# Side chains at a minibinder interface

The binder covered a surface built mostly from loops, with a short stretch of helix alongside, on an exported protein from Betaproteobacteria. The binder itself was an 83-residue helical miniprotein. All structures and binding changes described here were predicted by computation, and none was observed experimentally.

Target sequence: MRRRFRTAAAVWAAGLSAAAAEPLPQLDLPRTTLTLNGQAAEVQMAADETSQQIGLMYRRRMPANEGMLFVFDQTAVQCLWMRHTPLPLTAAFIREDGRIASLHDMVPYSTRIHCSPEPVRYALEMNRGWFAGHGIGVGHLVRGLPVFR

Starting binder: QDDDLDLSGVSEEEYNFAVDLTKKKLNEFIKKYNIKLSDSPYLIFRKFFPLILEKFKDKKLTFELVANIVRIVIDQKIKEYLQ

Folding the sequences together gives this model.
């Protein structure tokens, strides 16, 4: 058995390359399709605390009809920010009944916090202008949301 | 200035009270739950914000304003700890 060579990982674990590397965006989350005002959106689902903490951080490009759906574990007032996030985004906070409660244009890299005005179960982040460009506003129903148990 | 916070309808006295109360409650929270200030500010915020929102339920403050006050207070506390 030849498992005894020092791997490049051990030299790596001495911290030289990991310390210099730029953090990587989240590209491997499960995906689903939402429908808003007849328009399809292809979204990654951030359904746990770790994936939600990262969100779209470090993501430099996102196709026009793609986004991220935050699936919270409880209906509550929820908050988002743009720390380490280069893309201009709009967030929709979405009630448990699937209707948009509020829309927030968010500034890249800002630590300003944007919160839902009422308890919500989801948030949907899309490229800035996507909601307005498809005639989607407060009160619109989002179809395809995952159902909770 | 500090941020583009919407202070409409909030007096300086009300804002300062909210900041002071948030500082007090954050100190109690850190002590009660043995919070490590080296943790991610996001994780500290996620755990603390629901608790402090309860203290502001009957105030004129929006959830968003409270959240930003909490963020500022947490950042200040971490900065002091790291110095």
């Amino acid at each position: 058995m030849r498992r005894r060579f020092r791997t490049a990982a051990a030299v790596w674990a001495a911290g030289l390359s990991a310390a210099a590397a730029e953090p990587l965006p989240q590209l491997d989350l499960p995906r689903t399709t939402l429908t808003l005002n007849g328009q399809a959106a292809e979204v990654q689902m951030a359904a746990d605390e770790t994936s939600q903490q990262i969100g779209l951080m470090y993501r430099r490009r996102m196709p026009a009809n793609e986004g991220m759906l935050f699936v919270f574990d409880q209906t509550a007032v929820q908050c988002l920010w743009m720390r380490h996030t280069p893309l201009p985004l709009t967030a929709a906070f979405i009630r448990e009944d699937g209707r948009i409660a509020s829309l927030h244009d968010m500034v890249p890299y800002s630590t300003r916090i944007h919160c839902s005005p009422e308890p919500v179960r989801y948030a949907l982040e899309m490229n800035r202008g996507w909601f307005a460009g498809h005639g989607i506003g407060v009160g619109h129903l989002v179809r395809g949301l995952p159902v909770f148990r | 200035q500090d941020d583009d916070l919407d202070l409409s309808g909030v007096s300086e006295e009300e804002y300062n009270f909210a900041v002071d109360l948030t500082k007090k409650k954050l100190n109690e929270f850190i002590k009660k739950y043995n919070i490590k200030l080296s943790d991610s500010p996001y994780l500290i915020f996620r755990k603390f914000f629901p608790l402090i929102l309860e203290k502001f339920k009957d105030k004129k403050l929006t959830f968003e304003l409270v959240a930003n006050i909490v963020r500022i207070v947490i950042d200040q506390k971490i900065k002091e700890y790291l110095q």

The binder's second and third helices faced target Val77, Cys79, Trp81, the loop from Arg112 to Pro117, and the helical Glu49 and Gln53. Each mutant was made from, and compared with, the best design so far, called the incumbent. All substitutions were in the binder.

## 1. Phe49 to Gln, Arg71 to Asp

This mutant scored far below the starting design and had no reliable binding geometry. Phe49, in helix 2, had rested on target Cys79, and Arg71, in helix 3, on target Trp81 and Ile113. Both replacements offered less nonpolar surface, and either could have been responsible.

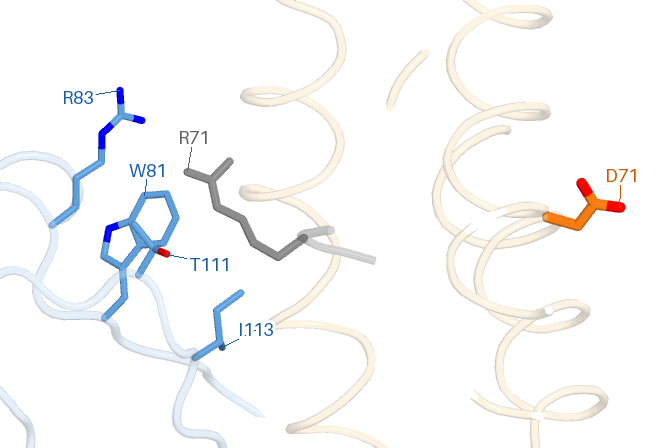
Arg71 to Asp on the earlier pose, near target Trp81, Arg83, Thr111 and Ile113, with the old side chain gray, the new orange and target residues blue. Only one of the repeated predictions is pictured each time, with dashes for its possible hydrogen bonds; a bond that most other predictions lack is treated as absent in the text.

## 2. Asp4 to Phe, Lys59 to Gln

These loop substitutions were predicted to be advantageous, and the mutant became the incumbent. Asp4 had made a backbone hydrogen bond to target Arg112, which Phe4 only grazed. Position 59 had no lasting target contact before or after, so the contacts did not explain the gain.

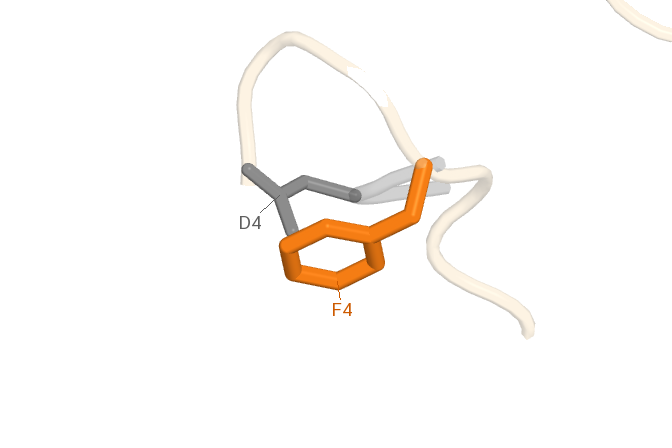
Asp4 to Phe, with the old binder laid onto the new pose and no target residue close enough to draw.

## 3. Arg46 to Leu, Arg71 to Met

The modelled interaction became much weaker, leaving the binder's placement uncertain. Arg46, in helix 2, had lacked a steady partner, whereas Arg71 had lain against target Trp81, Thr111 and Ile113 and hydrogen-bonded to the Thr111 backbone. Methionine cannot donate that bond, a possible cause that the pairing left unproven.

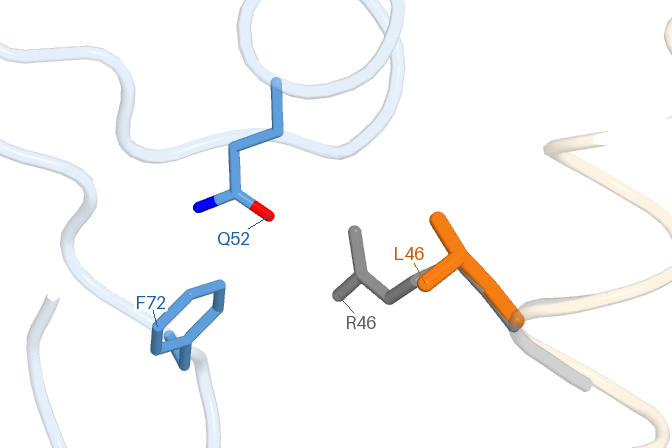
Arg46 to Leu on the earlier pose, near target Gln52 and Phe72.

## 4. Leu43 to Phe

This single substitution was predicted to be severely damaging, and no dependable complex emerged. Leu43, in helix 2, had only brushed target Glu49 and Gln53. Such light contact hardly explained the loss, though a rigid ring may have fitted poorly beside those polar residues.

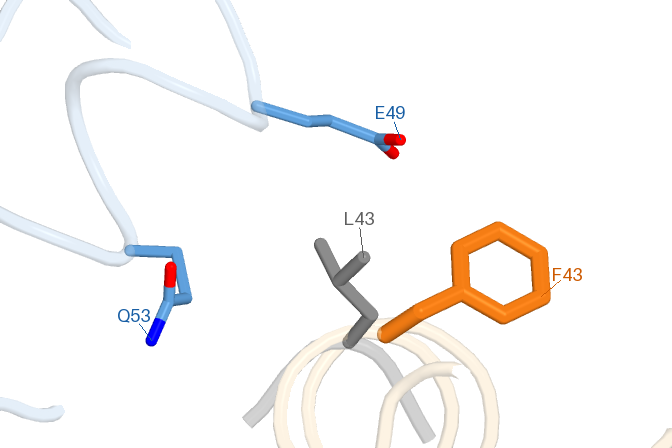
Leu43 to Phe on the earlier pose, beside target Glu49 and Gln53.

## 5. Phe63 to Thr

Threonine was predicted to be tolerated, scoring about level with the incumbent, which stayed. In helix 3, Phe63 had covered target Val77 and Pro117, while Thr63 leaned on target Cys115. New hydrogen bonds, from binder Asp3 to the target Arg112 backbone and binder Ser40 to target Gln53, may have compensated for losing the ring.

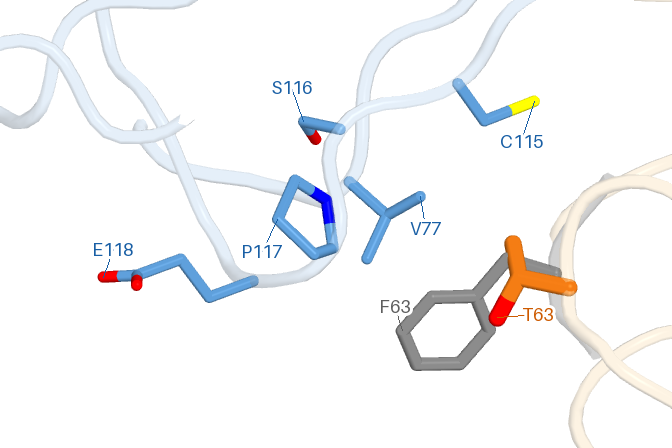
Phe63 to Thr among target Val77, Cys115, Ser116, Pro117 and Glu118.

## 6. Arg71 to Ser

The mutant was predicted to bind far more weakly and could not be placed with confidence. Serine was probably too short to span target Trp81 and Ile113 or reach the Thr111 backbone. Made alone, this substitution showed how much the model depended on Arg71.

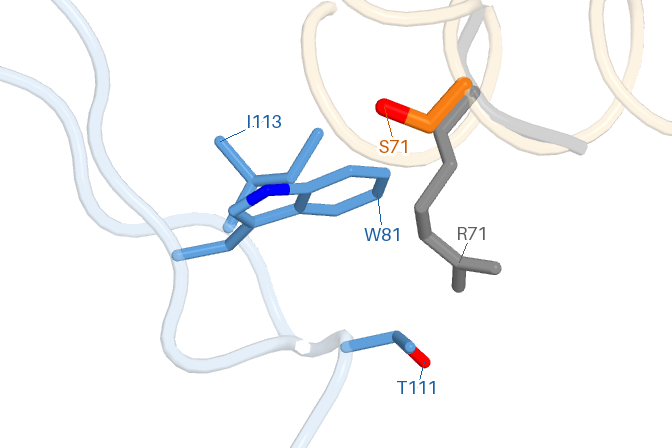
Arg71 to Ser on the earlier pose, facing target Trp81, Thr111 and Ile113.

## 7. Leu43 to Phe, Arg71 to Glu

The pair scored far below the incumbent, with no settled binding mode. Glutamate gave up arginine's reach and its hydrogen-bond donors for the target Thr111 backbone. However, Phe43, beside target Glu49 and Gln53, had been very costly alone, so the effect of the charge reversal could not be separated.

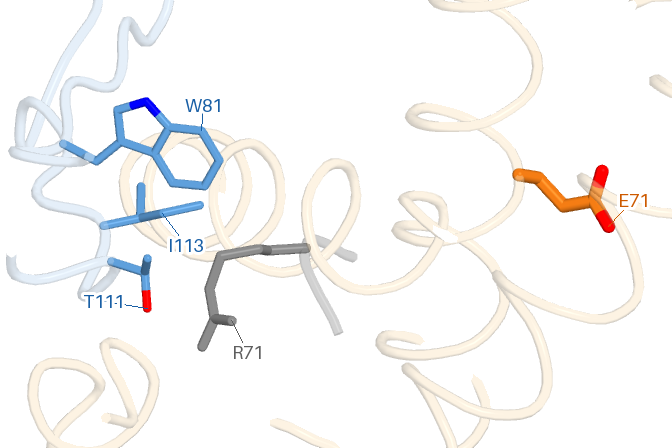
Arg71 to Glu on the earlier pose, facing target Trp81, Thr111 and Ile113.

## 8. Tyr42 to Val, Phe49 to His, Asp75 to Tyr

Predicted binding weakened sharply, and the docking became unreliable. In helix 2, Tyr42 had lain on target Gln53 and Phe49 on target Cys79. In helix 3, Asp75 had formed a salt bridge with target Arg83. The mutant shortened the first side chain, made the second more polar and neutralized the third, and any of these could have mattered.

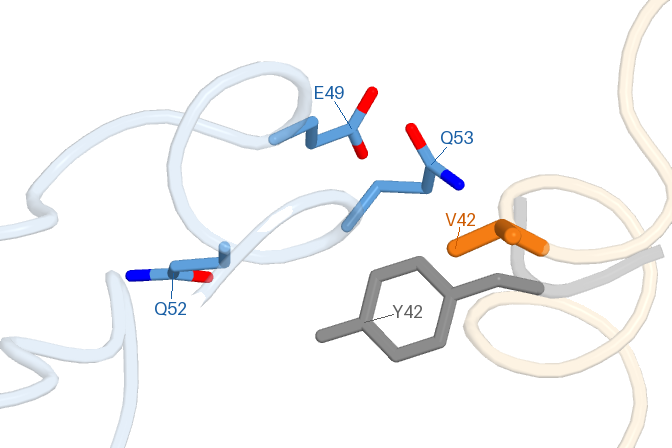
Tyr42 to Val on the earlier pose, near target Glu49, Gln52 and Gln53.

## 9. Arg46 to Glu, Glu64 to Ile

These substitutions were predicted to be heavily damaging, and the complex was poorly defined. Glu64, in helix 3, had pressed against target His114 and hydrogen-bonded to the Cys115 backbone, a bond that isoleucine's side chain cannot make. Arg46 had held no steady contact, but reversing its charge may also have contributed.

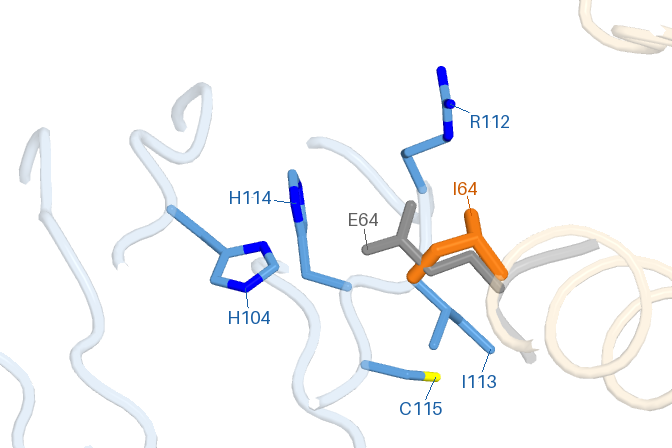
Glu64 to Ile on the earlier pose, near target His104 and Arg112 through Cys115.

## 10. Asp3 to Glu, Tyr42 to Leu, Leu43 to Tyr

The mutant fell far below the incumbent, without a trustworthy pose. Asp3, in a loop, had only skimmed target Ser110. The other substitutions removed the ring lying on target Gln53 and put one at position 43, echoing the costly Phe43 without proving the same cause.

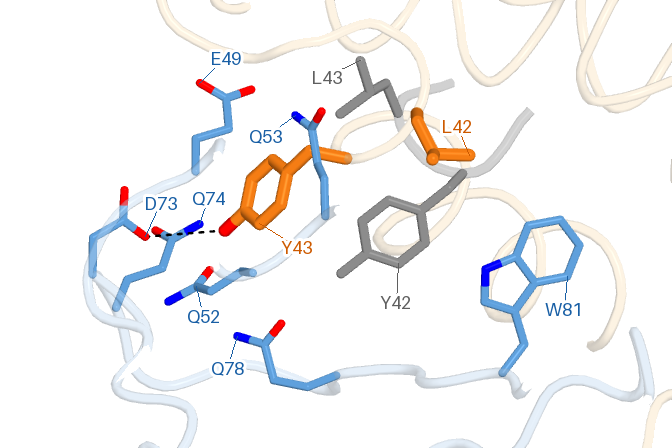
Leu43 to Tyr and Tyr42 to Leu, with target Glu49, Gln52, Gln53, Asp73, Gln74, Gln78 and Trp81.

## 11. Asp2 to Arg, Ala67 to Arg, Arg71 to Glu

Much weaker binding was predicted, with no clear placement. Asp2, in a loop, had been in faint contact with target Thr111 and Arg112, so arginine there risked repulsion. Ala67, in helix 3, had sat against target Ile113, where a long side chain might have clashed. Losing Arg71 could also have sufficed.

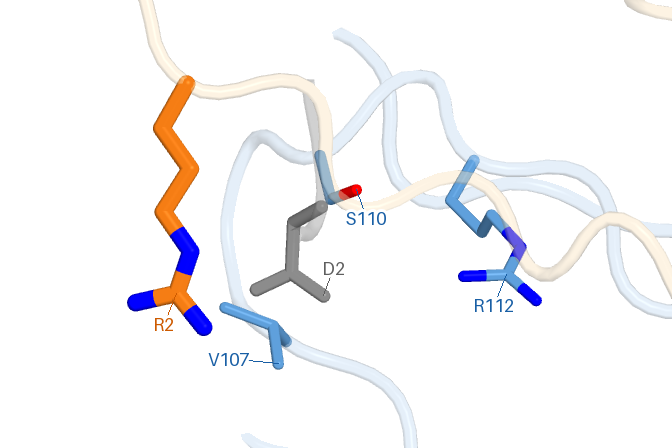
Asp2 to Arg on the earlier pose, near target Val107, Ser110 and Arg112.

## 12. Phe63 to Ile, Glu64 to Lys

The modelled interaction weakened greatly, and its geometry was uncertain. The ring covering target Val77 and Pro117 had already proved replaceable by threonine, which made Lys64 the likelier cause. Lysine could not accept a hydrogen bond from the target Cys115 backbone and brought positive charge near target Arg112.

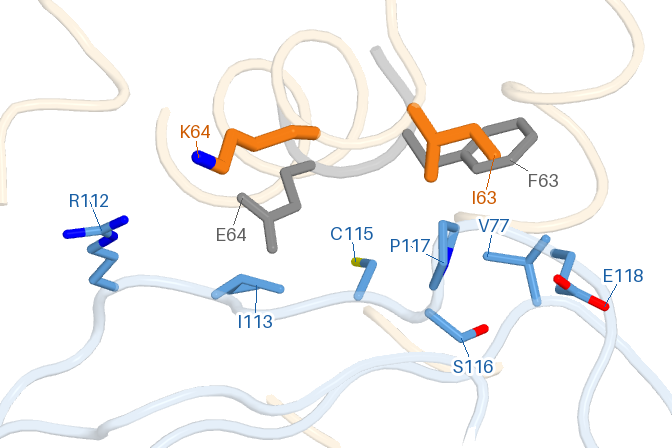
Phe63 to Ile and Glu64 to Lys, with target Val77, Arg112, Ile113 and Cys115 through Glu118.

## 13. Ala67 to Gly

This mutant was predicted to bind much more tightly and became the incumbent. Alanine had pressed on target Ile113, whereas glycine only grazed Ile113 and Cys115, and binder Phe49 gained contact with target Val77. Glycine usually destabilizes a helix, but removing the methyl group may have let the surrounding residues seat better.

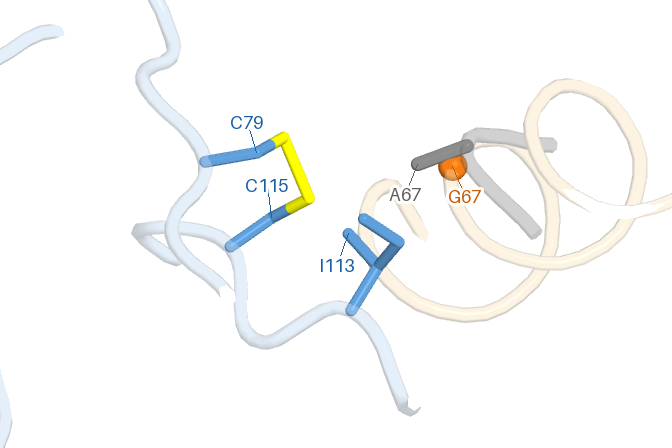
Ala67 to Gly beside target Cys79, Ile113 and Cys115.

## 14. Glu64 to Trp, Gly67 to Leu

The pair scored far below the new incumbent and yielded no convincing complex. Glu64 had by now combined a salt bridge to target Arg112, packing on Ile113 and His114, and its bond to the Cys115 backbone. Tryptophan removed the carboxylate, while leucine probably crowded target Ile113 and Cys115.

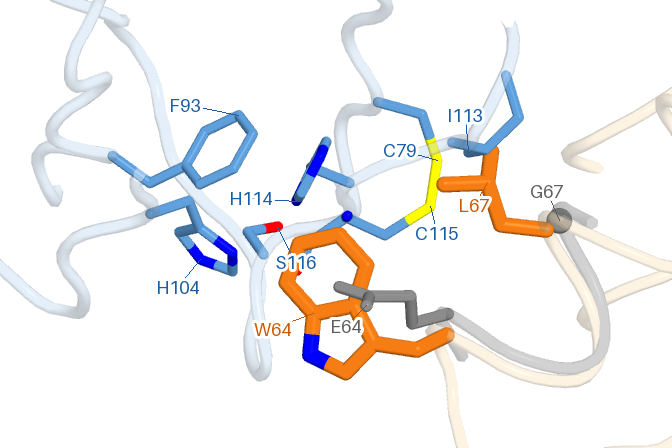
Glu64 to Trp and Gly67 to Leu on the earlier pose, with target Cys79, Phe93, His104 and Ile113 through Ser116.

## 15. Phe4 to Asp, Ile35 to Val, Phe63 to Asn

The modelled interaction became stronger, and this mutant took over as incumbent. Asn63 kept contact with target Val77 and traded packing on Pro117 for hydrogen bonding to the Ser116 and Pro117 backbone, a plausible but unisolated source of the gain. Restoring Asp4 reduced a backbone hydrogen bond with target Arg112 to a light touch, and loop position 35 still had no steady partner. Elsewhere, binder Tyr42 reached target Trp81 and binder Arg46 met target Glu49, although binder Arg71 neared the like-charged target Arg83.

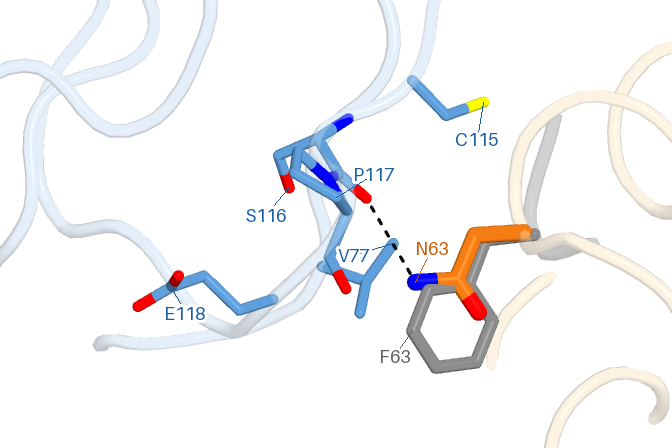
Phe63 to Asn among target Val77, Cys115, Ser116, Pro117 and Glu118.

## 16. Arg46 to Lys, Asn63 to Pro, Arg71 to Glu

This combination was predicted to be very damaging, leaving the pose in doubt. Lysine could in principle have kept Arg46's salt bridge with target Glu49, but proline lacked Asn63's hydrogen-bonding amide and may have distorted helix 3. Glu71 would have removed the repulsion from target Arg83, probably at the cost of arginine's packing and its bond to the target Thr111 backbone.

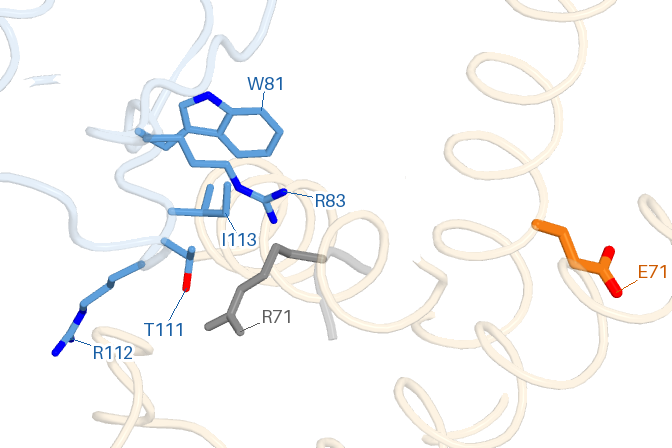
Arg71 to Glu on the earlier pose, near target Trp81, Arg83, Thr111, Arg112 and Ile113.

## 17. Phe45 to Ala, Gly67 to Gln

The mutant scored far below the incumbent and found no reliable position. Phe45, in helix 2, had covered target Cys79 and Ile113, which alanine could scarcely do. Glutamine added bulk beside target Ile113 and Cys115, so lost packing and crowding were both plausible.

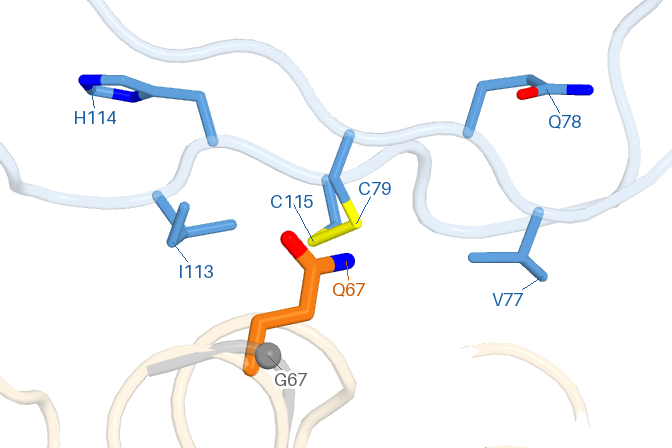
Gly67 to Gln on the earlier pose, near target Val77 through Cys79 and Ile113 through Cys115.

## What the target wanted from a binder

Mutant 15 was the best overall, scoring far above the start with a confidently predicted interface. It carried Ile35 to Val, Lys59 to Gln, Phe63 to Asn and Ala67 to Gly.

Final binder: QDDDLDLSGVSEEEYNFAVDLTKKKLNEFIKKYNVKLSDSPYLIFRKFFPLILEKFKDQKLTNELVGNIVRIVIDQKIKEYLQ

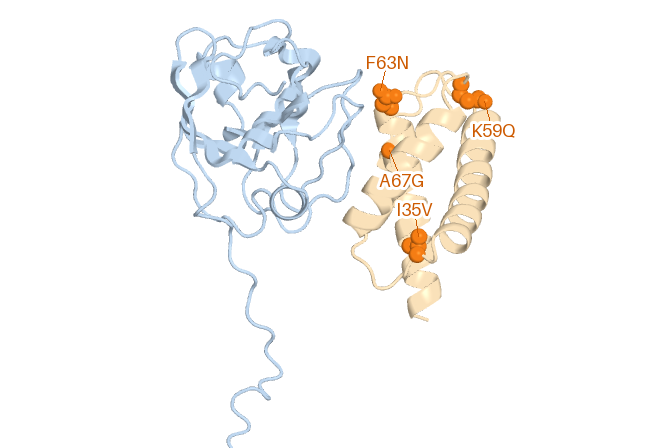
The final complex, with the target pale blue, the binder pale orange and side chains that differ from the start as orange spheres.

Single substitutions gave the firmest lessons. The predictions favored glycine at binder position 67, beside target Ile113, and a long hydrogen-bond donor, Arg71, lying across target Trp81 and reaching the Thr111 backbone. They also favored leucine over an aromatic ring at position 43, beside target Glu49.

With less certainty, they favored nonpolar cover from binder Phe45, Phe49 and Leu53 over target Val77, Cys79 and Ile113, and the Tyr42 ring against target Gln52, Gln53 and Trp81. The best model matched the target's loop backbone with polar Asn63, Glu64 and Asn68. It paired binder Arg46, Glu64 and Asp75 with target Glu49, Arg112 and Arg83, respectively.

The predictions argued against bulk at position 67, rings at 43, and giving up Arg71 or the carboxylate at 64, although much of that evidence came from combined substitutions.